User: The target is an Arrestin-like N-terminal domain-containing protein.

Target sequence: MAVIYTLTKSPLVKSGGQLYWDIDSPSEQQPLKIVNGRIVLRGWLVAEGEADSHVAVKIDHMTYSFPFNTKRPDVISAILKQPPEKHQKLRCGFDISIPFSTKIIIGLESDGVITWLEGLFFSPA

Starting binder: QSELESLIISIEEMLELLEEDIASLKKQLKKVKDKNSKKARRIRAQIANLEQLFAFLADFLAEKRRELAAQQ

All structures and effects on binding here are computed predictions, not measurements.

What does p.Leu17Asn do in the binder's first helix?

Reply: Leu17 rests against target loop residues Asp60 and His61. With asparagine, predicted binding is reduced. Asn17 keeps only His61, and binder Leu7 and Glu13 also lose packing, so a polar amide probably covers this loop less well.

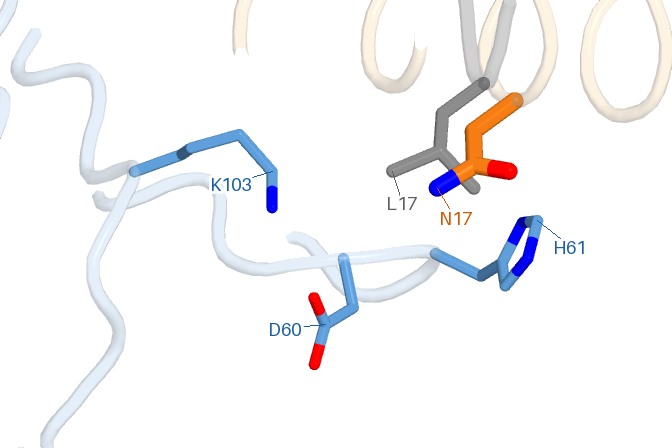
The p.Leu17Asn edit near target Asp60, His61 and Lys103, with the old side chain gray, the new one orange and target residues blue. These views use one predicted model apiece and draw its polar contacts as dashes; the text counts only contacts that most of the models share.

User: What about p.Ile11Thr, in the same helix?

Reply: Ile11 lies against target Phe121. Predicted binding is greatly reduced. The variant has no reliable pose, so its contacts are unknown, but threonine may be too small and polar to partner the aromatic ring.

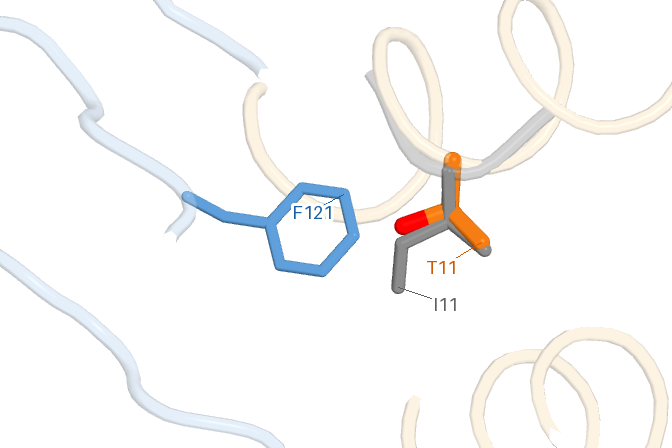
The p.Ile11Thr variant laid onto the parent's pose, beside target Phe121.

User: And p.Leu17His?

Reply: This replaces the leucine touching target Asp60 and His61, and it reduces predicted binding. His17 meets only His61, while binder Glu3 loses its hydrogen bond to target Thr6. A flat, polar ring seems a poor substitute for leucine.

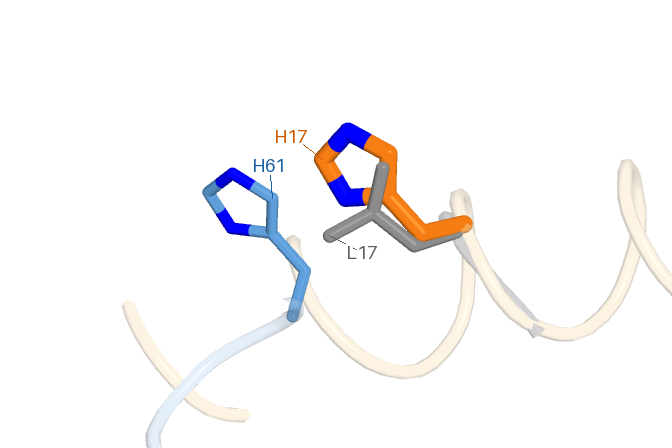
The p.Leu17His edit by target His61, with the old binder laid onto the new pose.

User: How does p.Leu7Ile fare?

Reply: Leu7, early in the first helix, contacts target Thr8 and Phe121. Predicted binding is reduced. Ile7 only grazes those residues and target Ser123, suggesting that branching closer to the backbone puts the bulk where it packs less well.

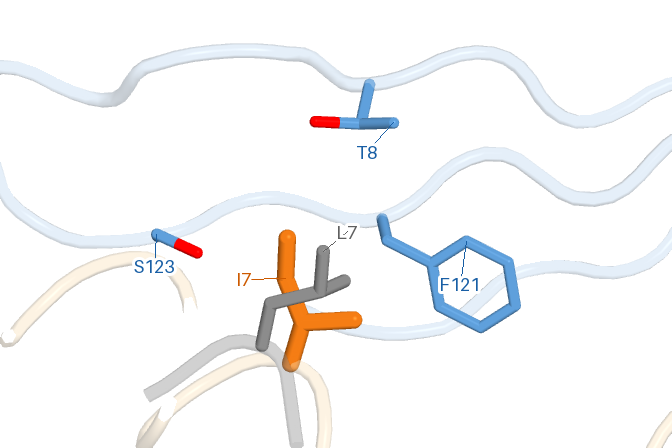
The p.Leu7Ile edit with target Thr8, Phe121 and Ser123.

User: What happens with p.Leu17Ala?

Reply: Trimming the leucine that meets target Asp60 and His61 leaves predicted binding reduced. Ala17 scarcely reaches His61. Like asparagine and histidine, it gives up Asp60, so leucine's size and nonpolar shape probably both matter.

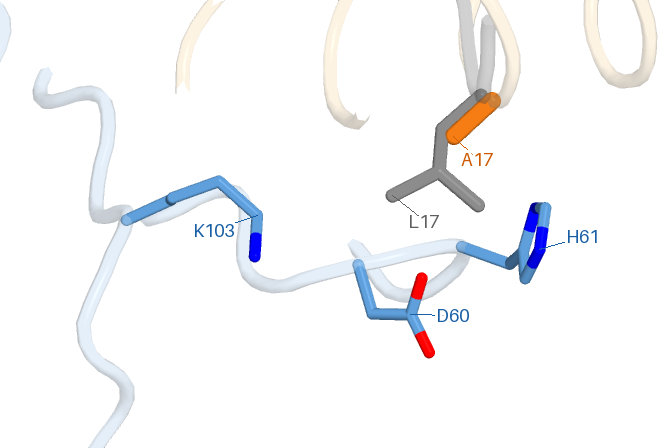
The p.Leu17Ala edit near target Asp60, His61 and Lys103.

User: What about reversing a charge with p.Glu3Lys?

Reply: Glu3, near the start of the first helix, hydrogen-bonds to target Thr6 and makes a backbone hydrogen bond with target Ser123. Predicted binding is essentially unchanged, and the parent sequence stays. Lys3 touches Thr6 without either bond, suggesting that they contribute little here.

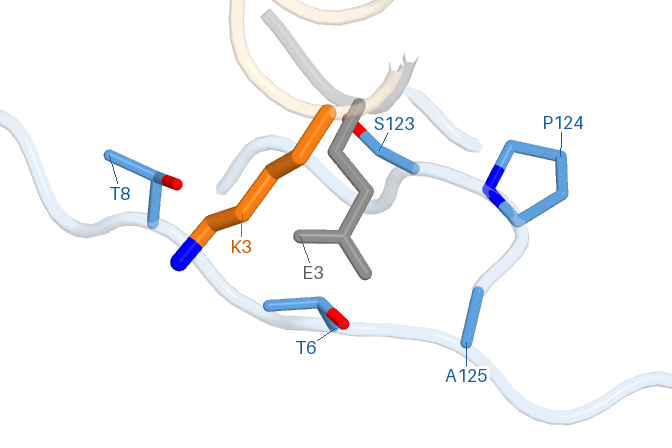
The p.Glu3Lys edit among target Thr6, Thr8 and Ser123 to Ala125.

User: In the second helix, what does p.Asn49Tyr do?

Reply: Asn49 hydrogen-bonds to the target's Ile114 backbone and to Trp116, which it also leans on. Predicted binding is sharply reduced. The complex cannot be placed with confidence, so crowding by the large ring is only a possible reason.

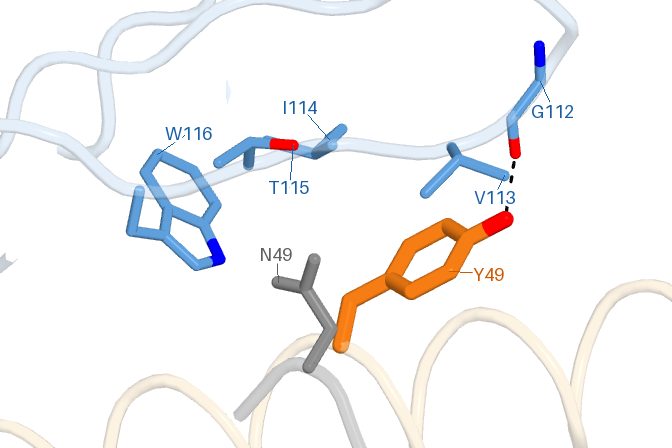
The p.Asn49Tyr edit beside target Gly112 to Trp116.

User: And p.Asn49Ala?

Reply: This removes the same hydrogen bonds to target Ile114 and Trp116. Predicted binding is improved, and the variant becomes the parent sequence. Ala49 only brushes those residues. Alanine may help by favoring the helix, or by sparing a polar amide the cost of shedding water.

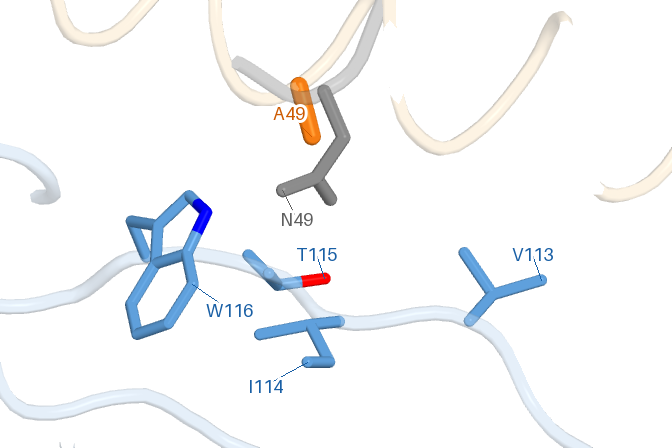
The p.Asn49Ala edit beside target Val113 to Trp116.

User: How about p.Ser10Trp, in the first helix?

Reply: In the parent sequence, binder Ser10 lightly touches target Thr102, Lys103 and Phe121. Predicted binding is greatly reduced. Trp10 hydrogen-bonds to the Thr102 backbone and packs against the other two, but binder Glu3 loses its hold on target Thr6, Ser123 and Ala125. The bulky ring may shift the helix.

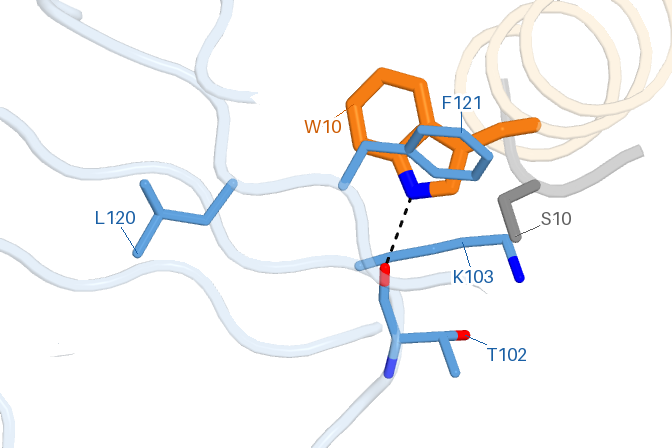
The p.Ser10Trp edit with target Thr102, Lys103, Leu120 and Phe121.

User: What comes of p.Leu7Phe?

Reply: Leu7 sits against target Thr8 and Phe121. With phenylalanine, predicted binding is strongly reduced. Phe7 keeps both partners, but binder Glu3 loses its bond with target Ser123, and binder Glu13 its packing against target Lys103. Taken with isoleucine, this suggests that shape matters beyond hydrophobicity.

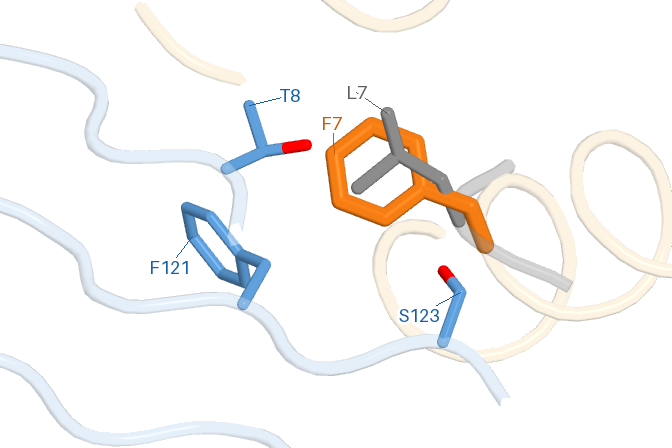
The p.Leu7Phe edit with target Thr8, Phe121 and Ser123.

User: What about p.Ala49Thr?

Reply: Ala49 makes only faint contact with target Ile114 and Trp116. The edit reduces predicted binding. Thr49 restores a hydrogen bond to the Ile114 backbone, while binder Phe60 loses target Phe121. Alanine outdoes asparagine, tyrosine and threonine, so smallness probably counts for more than that bond.

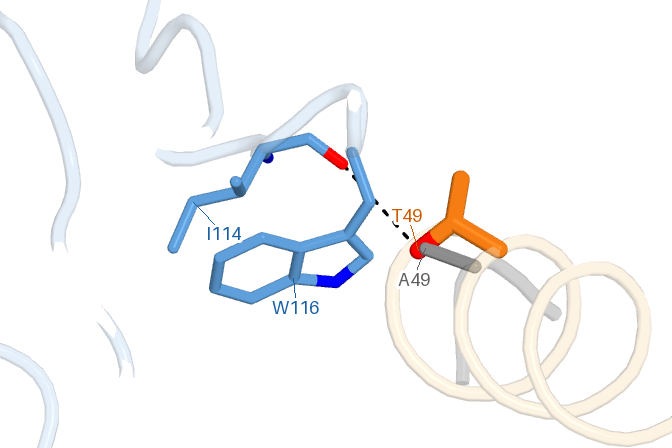
The p.Ala49Thr edit beside target Ile114 and Trp116.

User: And p.Phe56Tyr, further along the second helix?

Reply: Phe56 lies on target Pro11 and Leu12. Predicted binding is about the same, so the edit is not kept. Tyr56 retains both, reaches target Ser10 and hydrogen-bonds to the Pro11 backbone. That bond may merely repay the cost of taking the hydroxyl out of water.

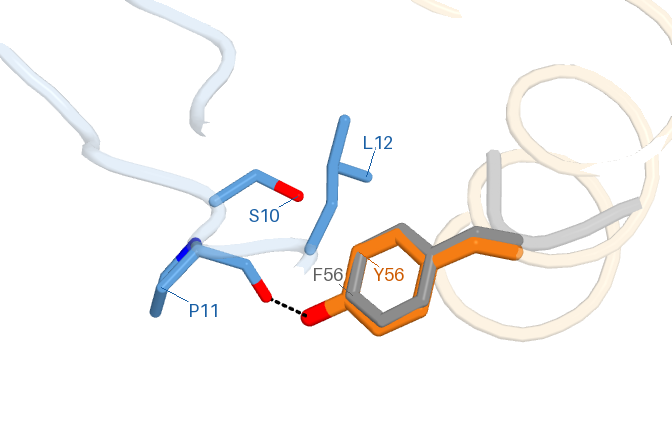
The p.Phe56Tyr edit with target Ser10, Pro11 and Leu12.

User: What does p.Leu50Asp do?

Reply: Leu50, in the second helix, packs against target Trp116. Predicted binding is improved, and Asp50 joins Ala49 in the parent sequence. The aspartate hydrogen-bonds to Trp116, binder Arg42 gains contact with target Val113, and binder Gln46 bonds to the target's Ile114 backbone. A carboxylate can accept a bond from the indole NH, which may settle the helix along this strand.

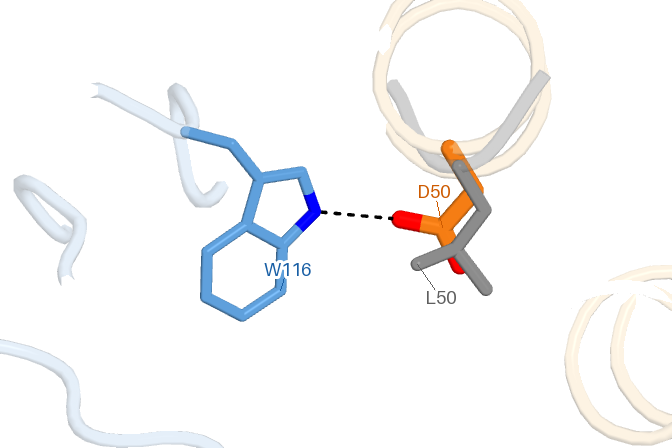
The p.Leu50Asp edit beside target Trp116.

User: How does p.Met14Leu fare?

Reply: Met14, midway along the first helix, touches target Lys103 and Ile105. Predicted binding is reduced. Leu14 keeps Ile105 but trades Lys103 for target Phe121, which binder Leu57 no longer packs against. Methionine's long, flexible chain probably fits better than a branched one.

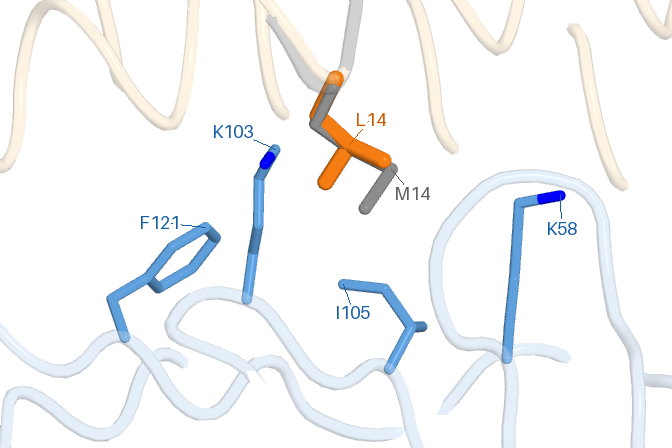
The p.Met14Leu edit among target Lys58, Lys103, Ile105 and Phe121.

User: And p.Met14Ile?

Reply: Replacing the same methionine against target Lys103 and Ile105 greatly reduces predicted binding. Ile14 contacts target Lys103 and Phe121, but neither it nor binder Leu53 packs against Ile105, and binder Phe56 and Leu57 lose contacts too. Branching next to the backbone may disturb how both helices sit.

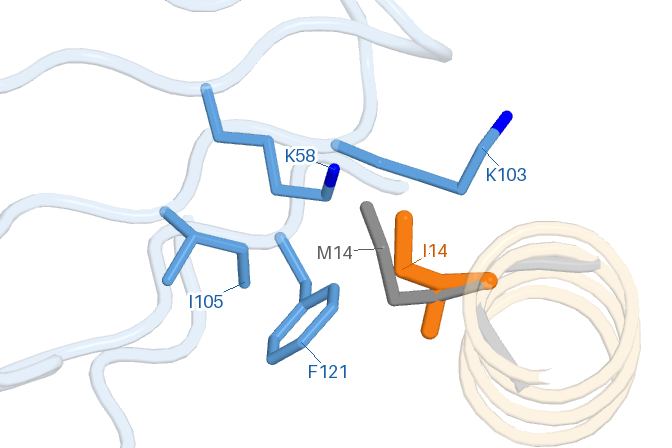
The p.Met14Ile edit among target Lys58, Lys103, Ile105 and Phe121.

User: What happens with p.Glu3Arg?

Reply: Glu3 bonds with target Thr6 and Ser123 and here also touches Ala125. Predicted binding is reduced. Arg3 packs against Thr6 and Ser123 and keeps the backbone bond, but loses the Thr6 bond and the Ala125 contact. Since lysine is tolerated in the starting binder, neither charge nor the lost bond clearly explains this.

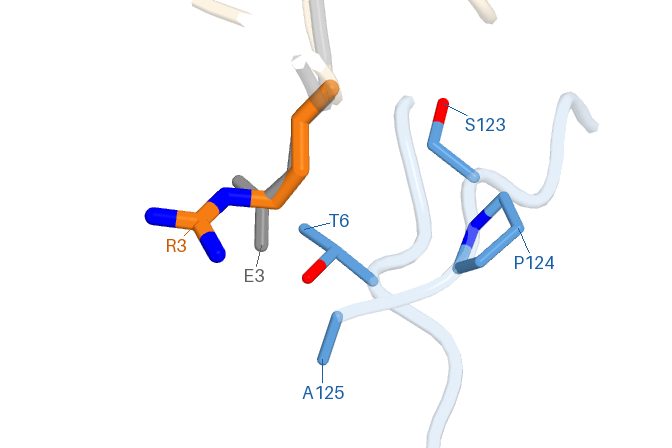
The p.Glu3Arg edit near target Thr6 and Ser123 to Ala125.

User: What about p.Leu53Ala?

Reply: Leu53, in the second helix, contacts target Leu12, Ile105 and Trp116. With alanine, predicted binding is improved, and the edit is carried forward. Ala53 keeps Leu12 and Trp116, binder Met14 gains target Phe121, and binder Phe56 moves from target Ser10 and Pro11 to Val13 and Lys14. The smaller side chain may let its neighbors seat more snugly.

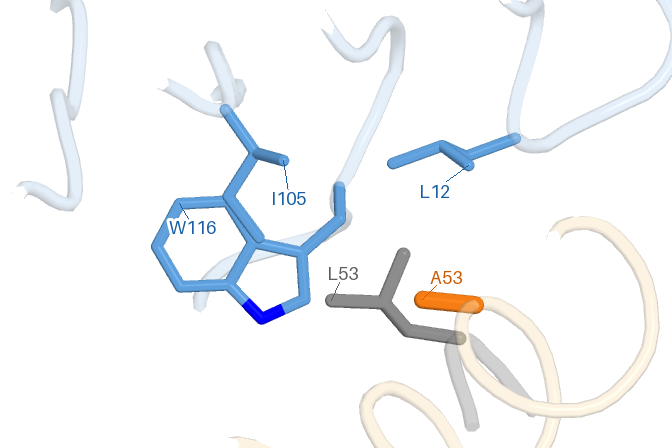
The p.Leu53Ala edit with target Leu12, Ile105 and Trp116.

User: Which variant is best overall?

Reply: The one combining p.Asn49Ala, p.Leu50Asp and p.Leu53Ala. Its predicted binding is greatly improved over the start, and its interface is modelled with confidence.

Its sequence: QSELESLIISIEEMLELLEEDIASLKKQLKKVKDKNSKKARRIRAQIAADEQAFAFLADFLAEKRRELAAQQ

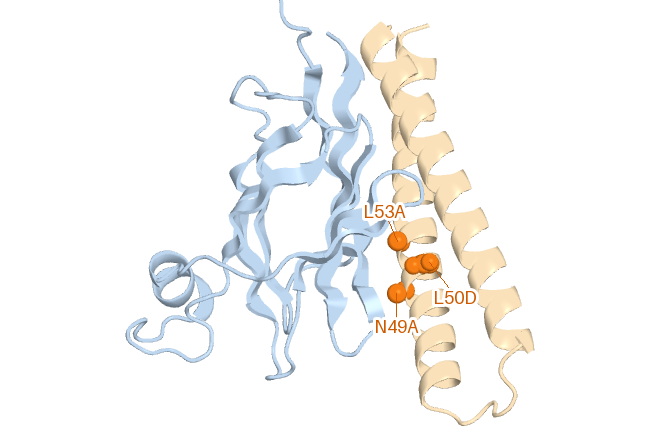
The whole final complex, with the target pale blue, the binder pale orange and side chains that differ from the start as orange spheres.

User: So what does this target want from a binder?

Reply: On the binder's first helix, the predictions favor nonpolar side chains of particular shapes: Leu7 and Ile11 against target Phe121, flexible Met14 across target Lys103, Ile105 and Phe121, and Leu17 on the target's Asp60 and His61 loop. Binder Glu13 and Asp21 form modelled salt bridges with target Lys103 and Lys58, though no variant tests them.

On the second helix, around target Trp116, they favor small side chains at binder positions 49 and 53 and a hydrogen-bonding aspartate at 50. Binder Arg42 and Gln46 add bonds to target Asp111 and Ile114, while binder Phe56, Leu57 and Phe60 cover the target's Thr8 to Lys14 stretch. Either phenylalanine or tyrosine serves at 56.

The predictions disfavor large rings at binder positions 7, 10 and 49, isoleucine at 7, branching at 14, small or polar replacements at 11 and 17, and arginine at 3. An added hydrogen bond alone does not ensure better predicted binding, and each edit is best judged along with its effect on the surrounding contacts.